Designing a nanobody against ribosomal silencing factor RsfS

A tryptophan on a β-strand lies at the heart of this site on bacterial ribosomal silencing factor RsfS, among other aromatic, aliphatic and acidic residues. Nothing here was measured: every structure and outcome is a computational prediction.

Target: MNFRNLAKECAGLALTKKAKEILILDIRKLTSITDYFVICNGRSNIHVETIAESIVSKLKGKGIRPLHIEGEKQAQWLLIDYVGVIVHVFYEPTRKFYGLEKLWVEGKKVKFQEGKRKKPKRSSKL

Starting nanobody: QVQLVESGGGLVQAGGSLRLSCAASGSTSSFILWGWYRQAPGKQRELVAAIISAGIILYADSVKGRFTLSRDNAKNTVYLQMNSLKPEDTAVYYCNVFRNGPYWGQGTQVTVSS

Computed backbone of the complex, before any changes:
Amino acid sequence: MNFRNLAKECAGLALTKKAKEILILDIRKLTSITDYFVICNGRSNIHVETIAESIVSKLKGKGIRPLHIEGEKQAQWLLIDYVGVIVHVFYEPTRKFYGLEKLWVEGKKVKFQEGKRKKPKRSSKL
Amino acid sequence: QVQLVESGGGLVQAGGSLRLSCAASGSTSSFILWGWYRQAPGKQRELVAAIISAGIILYADSVKGRFTLSRDNAKNTVYLQMNSLKPEDTAVYYCNVFRNGPYWGQGTQVTVSS
Repeated sequence: MNFRNLAKECAGLALTKKAKEILILDIRKLTSITDYFVICNGRSNIHVETIAESIVSKLKGKGIRPLHIEGEKQAQWLLIDYVGVIVHVFYEPTRKFYGLEKLWVEGKKVKFQEGKRKKPKRSSKL
Repeated sequence: QVQLVESGGGLVQAGGSLRLSCAASGSTSSFILWGWYRQAPGKQRELVAAIISAGIILYADSVKGRFTLSRDNAKNTVYLQMNSLKPEDTAVYYCNVFRNGPYWGQGTQVTVSS
């Protein structure tokens, strides 16, 4: 799996857990350390934990394990390091307080594919 | 836990330079963010520059090209080199490390006279 596709998968998993303000940034022109950021919010510390665990658990089932995880104890800002993809899961007020995306002026937004889930055939079962 | 000691603030004329230091005690081998925030009187605290995990360095637009953040791993210290200072840079500068939660220094005053 290339890191662009891994970033999209992380964003999709976050969306399935109702993460808000999901953003993929291509930062390869800003640094050689990593390729992509995936940034999103949870509405509570528990929601942040749920989003992060969904990503880690699902990718673990595919044999993909993070190099490093930080911030699990209080879940105000959880970081999941997949080497070429760094996932940031914020409790929403923490994201606003730290204003992290204000520093990404040069990052290129990557189109998020999950919005292509136009009207699956679920209507008959609802 | 992490304790932070800031130094290097002071009074300087516009166009001048200062170098802030933030020495950490305790483990900083794993952190989400280590950097500098500032707060001017009557304003909200704002991010100036930070090292994000994996060594990625980010700057606020207002300081990009003038300020340089660096880290000395052996001294467990980050530095903020502030060049071409402007009166608008006047603020209390706070060092911050974020791991499972934030750790803040007590702040150092930077005053830039016109």

Numbering is sequential along each chain, with no antibody scheme. Residues belong to the binder unless assigned to the target. Each trial edits the best design so far, the incumbent, and is compared with it.

Initially, CDR1's Ile32 and Leu33 and CDR3's Phe98 gather around target Trp77. CDR2 rests on a hydrophobic patch that includes target Ile33, Phe37 and Leu103, while Ser30 and Arg99 engage target Glu70.

Trial 1. What happens with Y59K in CDR2, plus R99G and P102R in CDR3? Result: The variant ranks worse and is dropped. Gly99 cannot keep arginine's salt bridge to target Glu70, Lys59 loses a faint contact with target Leu103, and Arg102 only brushes the surface. Asn96 also stops packing against target Tyr98. Any of these changes could contribute.

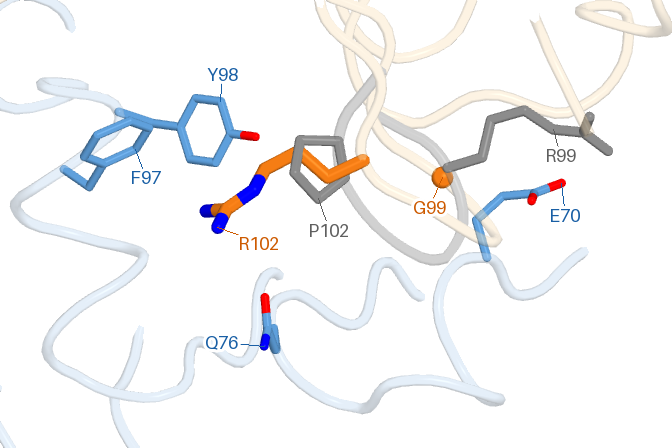
P102R and R99G near target Glu70, Gln76, Phe97 and Tyr98, with old side chains gray, new ones orange and target residues blue. These views use one predicted model apiece and draw its polar contacts as dashes; the text goes by what most predictions agree on, which may be fewer bonds.

Trial 2. How do F31Y in CDR1 and R99K in CDR3 fare? Result: The ranking is essentially unchanged, and the incumbent stays. Tyr31 loses phenylalanine's marginal contact with target Glu70. Lys99 keeps the positive charge but not the salt bridge to that glutamate, suggesting that the bridge matters little.

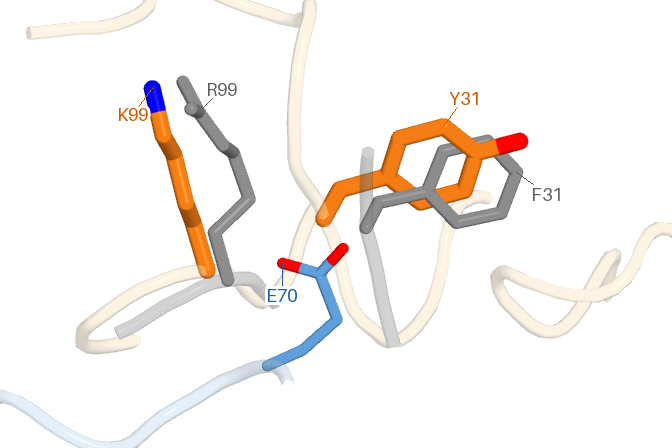
R99K and F31Y beside target Glu70.

Trial 3. What follows from F98L and R99F in CDR3? Result: This pair underperforms in silico and is discarded. Leu98 still packs against target Trp77 and Tyr98, but Phe99 finds no lasting partner. Asn96 loses its hydrogen bond to target Tyr98, and Asn100 trades packing on target Lys73 for a backbone hydrogen bond to target Gln74. The cost may lie in these neighbouring adjustments.

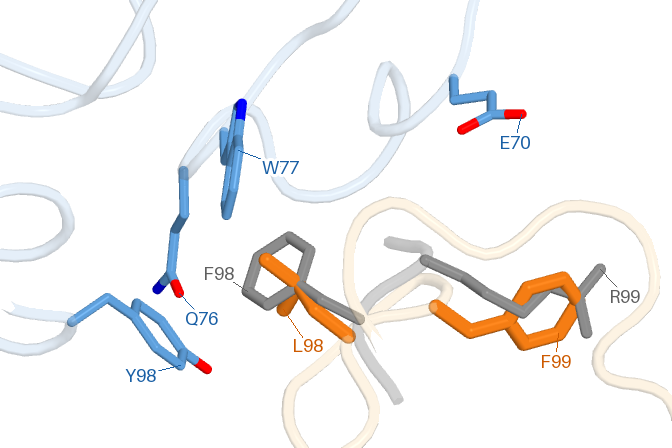
F98L and R99F with target Glu70, Gln76, Trp77 and Tyr98.

Trial 4. What do I52L in CDR2, with N100Q and G101S in CDR3, change? Result: The design ranks better and becomes the incumbent. Leu52 packs against target Phe37, where isoleucine only grazed target Trp77 and His88. Gln100, a carbon longer than asparagine, keeps the hydrogen bond to target Lys73's backbone, adds one to target Gln74's, and lies along that loop. Ser101 remains peripheral. Leu52 and Gln100 are both plausible contributors.

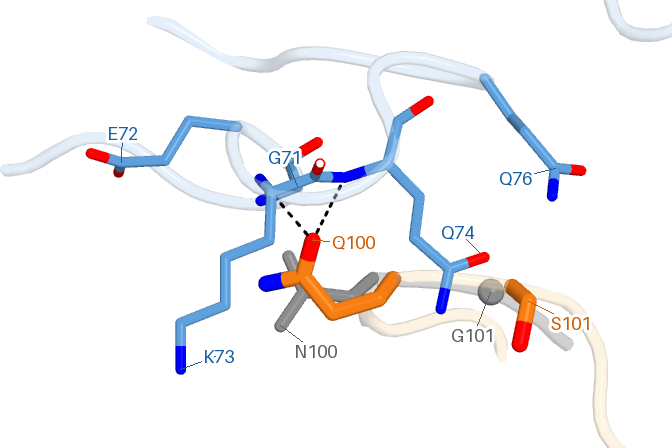
N100Q and G101S along the target loop from Gly71 to Gln76.

Trial 5. How does the design respond to L33M in CDR1 and N96H in CDR3? Result: It outperforms the incumbent in silico by a wide margin and replaces it. Leu33 was now packing only on target Trp77; flexible Met33 also reaches target Tyr98. His96 hydrogen-bonds to and packs against that tyrosine, as asparagine did, but offers an aromatic ring. A closer fit there may outweigh Ile56's lost contact with target Thr31.

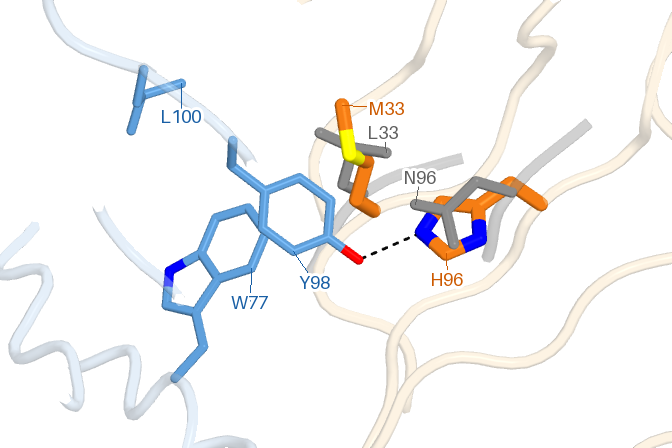
L33M and N96H near target Trp77, Tyr98 and Leu100.

Trial 6. What about A54R in CDR2, with H96N and Q100N in CDR3? Result: The combination ranks worse and is set aside. Where alanine made little contact, Arg54 gains a salt bridge to target Asp81 and hydrogen bonds to the backbone of target Ile33 and Val83. However, Asn96 scarcely reaches target Tyr98, and Asn100 loses the hydrogen bond to target Gln74. These losses may outweigh the gains, leaving arginine's own effect unknown.

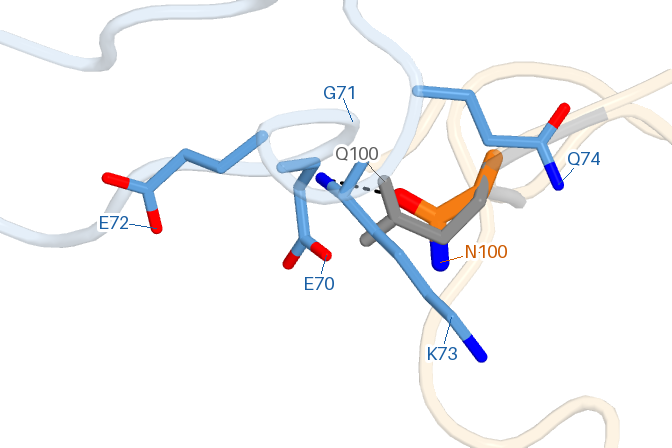
Q100N beside the target stretch from Glu70 to Gln74.

Trial 7. How do L52P and A54G in CDR2 compare? Result: They rank far worse, and the incumbent stands. No reliable pose emerges. Leu52 had packed against target Phe37, while Ala54 lay lightly near target Ile33. Proline restricts the backbone and glycine loosens it, so together they may reshape the loop.

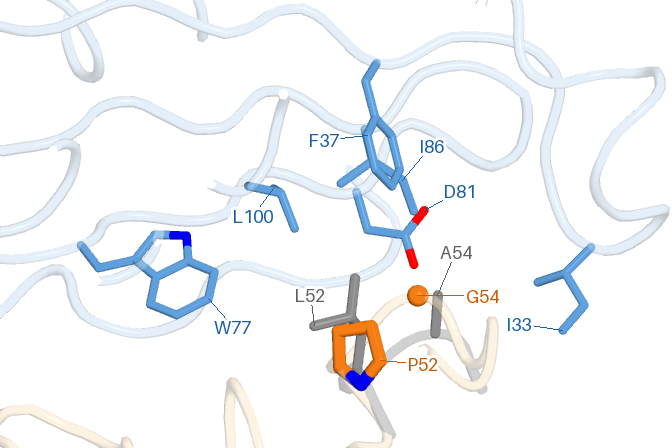
A54G and L52P, overlaid on the incumbent's pose, near target Ile33, Phe37, Trp77 and Asp81.

Trial 8. What comes of I32Y in CDR1 and I56V in CDR2? Result: The variant underperforms heavily in silico and is dropped. Its placement on the target is uncertain. Ile32 had fitted against target Glu70, Trp77 and Leu79, and Ile56 against target Ile33, Phe37 and Trp104. Tyrosine may crowd the first spot, or valine underfill the second.

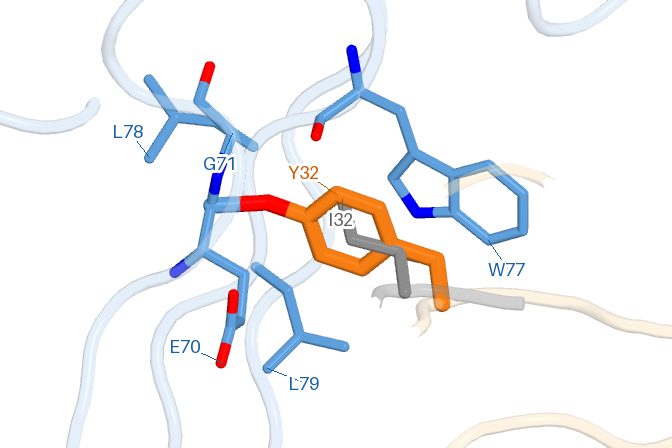
I32Y near target Glu70, Trp77 and Leu79.

Trial 9. Where do L52S and G55L in CDR2 lead? Result: The ranking is much worse, so neither is kept. With no dependable pose, explanations are tentative. Small, polar serine is a poor substitute for leucine against target Phe37, and Gly55, just within reach of target Ile33, may allow a turn that leucine strains.

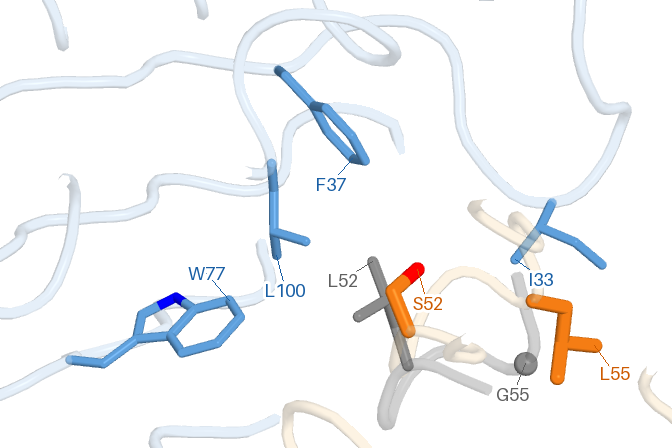
L52S and G55L near target Ile33, Phe37 and Trp77.

Trial 10. What is the effect of F31L and I32G in CDR1, with I56L in CDR2? Result: This set ranks far worse and is rejected. Position 31 stays marginal, but Gly32 gives up isoleucine's packing on target Glu70, Trp77 and Leu79. Leu56 keeps target Phe37 while exchanging target Ile33 and Trp104 for Leu30. Gln100 also loses its hydrogen bonds to the target backbone. The gap at position 32 is a likely contributor.

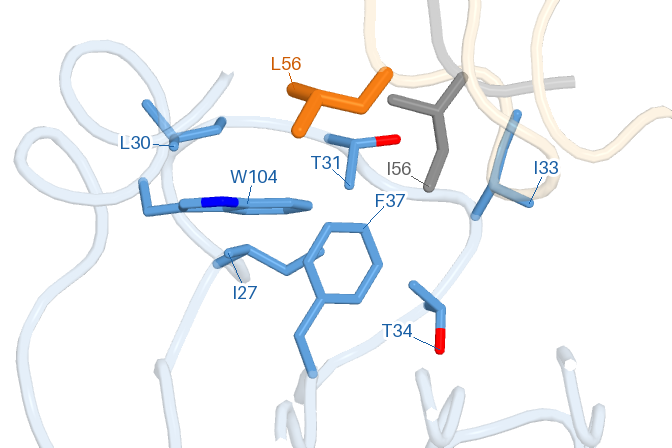
I56L among target Leu30, Ile33, Phe37 and Trp104.

Trial 11. How do L52W and S53K in CDR2 perform? Result: In silico they underperform badly, and the incumbent remains. Trp52 leaves target Phe37 for Trp77 and Leu100. Lys53 forms a salt bridge with target Glu70 and packs on target Leu79, which serine only skimmed. Meanwhile, Leu47, Ile56 and Leu58 lose packing on target Leu103, Ile33 and Trp104, respectively. The added bulk may pry this hydrophobic patch apart.

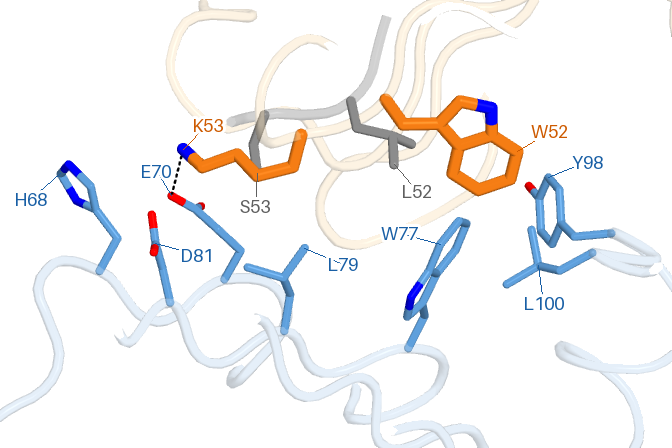
L52W and S53K near target Glu70, Trp77, Leu79 and Leu100.

Trial 12. What happens with I32E in CDR1, plus R99Y and Q100H in CDR3? Result: The design ranks far worse and is discarded. The prediction settles on no trustworthy arrangement. Glu32 would put a negative charge beside target Glu70, where isoleucine had packed, and His100 may not reproduce glutamine's hydrogen bonds to the target loop. Arg99 was by now only grazing target Gly71.

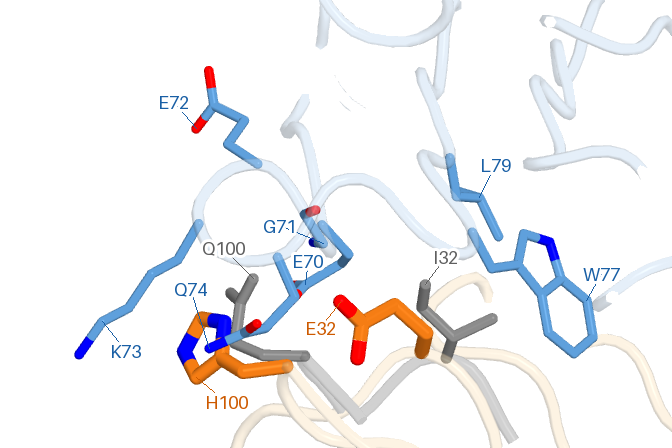
Q100H and I32E near target Glu70, Lys73, Gln74 and Trp77.

Trial 13. What do M33W in CDR1 and F98M in CDR3 bring? Result: The pair outperforms the incumbent in silico and is carried forward. Trp33 keeps methionine's contacts with target Trp77 and Tyr98 and extends to target Leu100 and Leu103. Met98 holds the same aromatic pair as phenylalanine but releases target Gln76. Leu52 gains packing on target Trp77, Leu79 and His88. The large indole probably fills hydrophobic space, perhaps accommodated by the slimmer methionine.

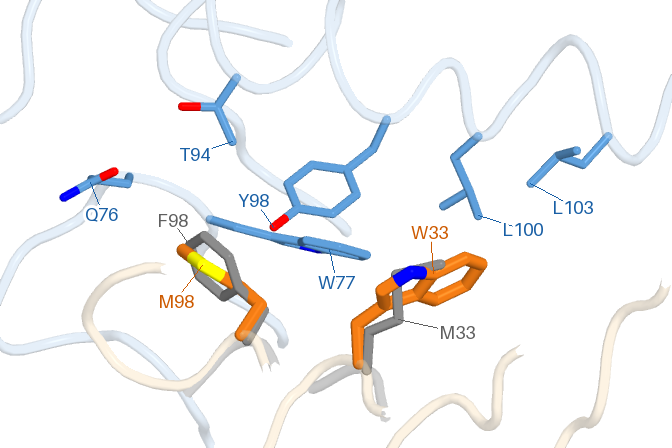
F98M and M33W among target Trp77, Tyr98, Leu100 and Leu103.

Trial 14. How do S30G in CDR1 and H96N in CDR3 fare? Result: They rank much worse and are not adopted. Gly30 lacks the hydroxyl that hydrogen-bonded to target Glu70. Asn96 keeps histidine's hydrogen bond to target Tyr98 but loses its packing, and Leu52 slips off target Leu79 and His88. This fits a preference for histidine at 96, though that edit is never made alone.

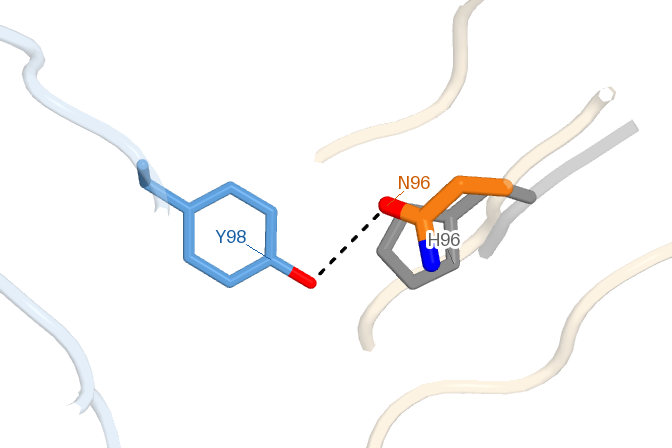
H96N beside target Tyr98.

Trial 15. What follows from L58W in CDR2 and M98G in CDR3? Result: The variant underperforms severely in silico and is dropped. No credible pose is found. Tryptophan may be too large where Leu58 met target Leu103 and Trp104, while glycine removes the side chain that covered target Trp77 and Tyr98.

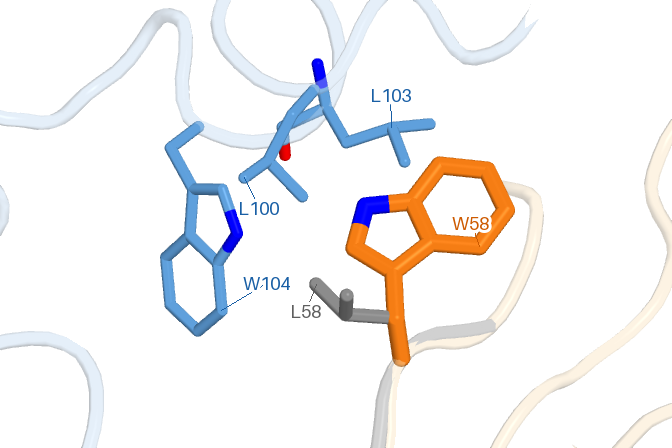
L58W, overlaid on the incumbent's pose, near target Leu100, Leu103 and Trp104.

Trial 16. What do W33G in CDR1 and S53H in CDR2 do? Result: The ranking is far worse, and the incumbent holds. His53 improves on serine's faint contacts, packing against target His68, Leu79 and Asp81 and hydrogen-bonding to the aspartate. But Gly33 loses all of tryptophan's packing, the pose shifts, and Leu52 leaves target Phe37, Trp77 and Leu79. An emptied core is the likeliest explanation.

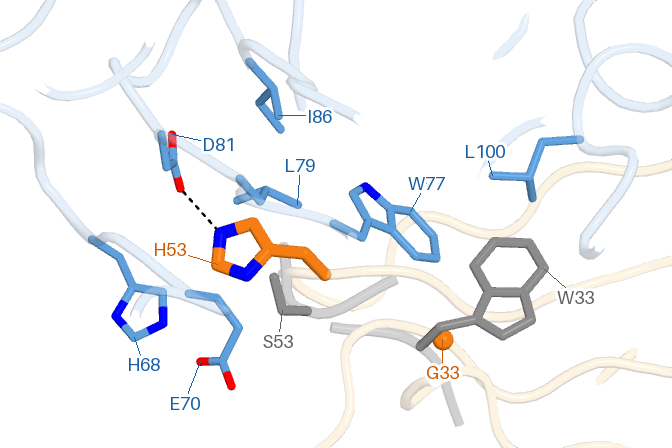
S53H and W33G near target His68, Trp77, Leu79, Asp81 and Leu100.

The best design comes from trial 13 and carries L33W, I52L, N96H, F98M, N100Q and G101S relative to the start. It ranks far better than the starting nanobody, and its interface is predicted with confidence.

Final nanobody: QVQLVESGGGLVQAGGSLRLSCAASGSTSSFIWWGWYRQAPGKQRELVAAILSAGIILYADSVKGRFTLSRDNAKNTVYLQMNSLKPEDTAVYYCHVMRQSPYWGQGTQVTVSS

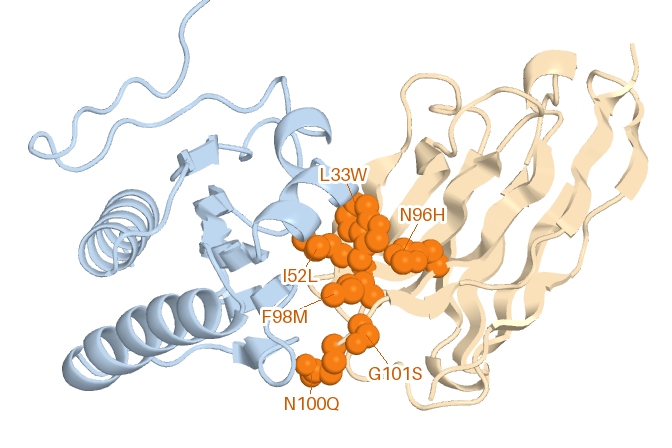
The final complex, with the target pale blue, the binder pale orange and side chains differing from the start as orange spheres.

What does this target want from a binder? Because edits came in groups, individual preferences remain inferences. The predictions favor hydrophobic cover around target Trp77 and Tyr98: a large aromatic at binder position 33, isoleucine at 32, methionine at 98, and histidine at 96 to combine packing with a hydrogen bond. They favor medium aliphatic side chains at 52, 56 and 58 against the patch containing target Phe37, Leu103 and Trp104. At the rim, they favor Ser30 bonding to target Glu70 and Gln100 bonding to the backbone of target Lys73 and Gln74.

The predictions argue against glycine at packing positions, tryptophan at 52 or 58, proline or serine at 52, and an acid or tyrosine at 32. New salt bridges do not appear to make up for contacts lost from the core.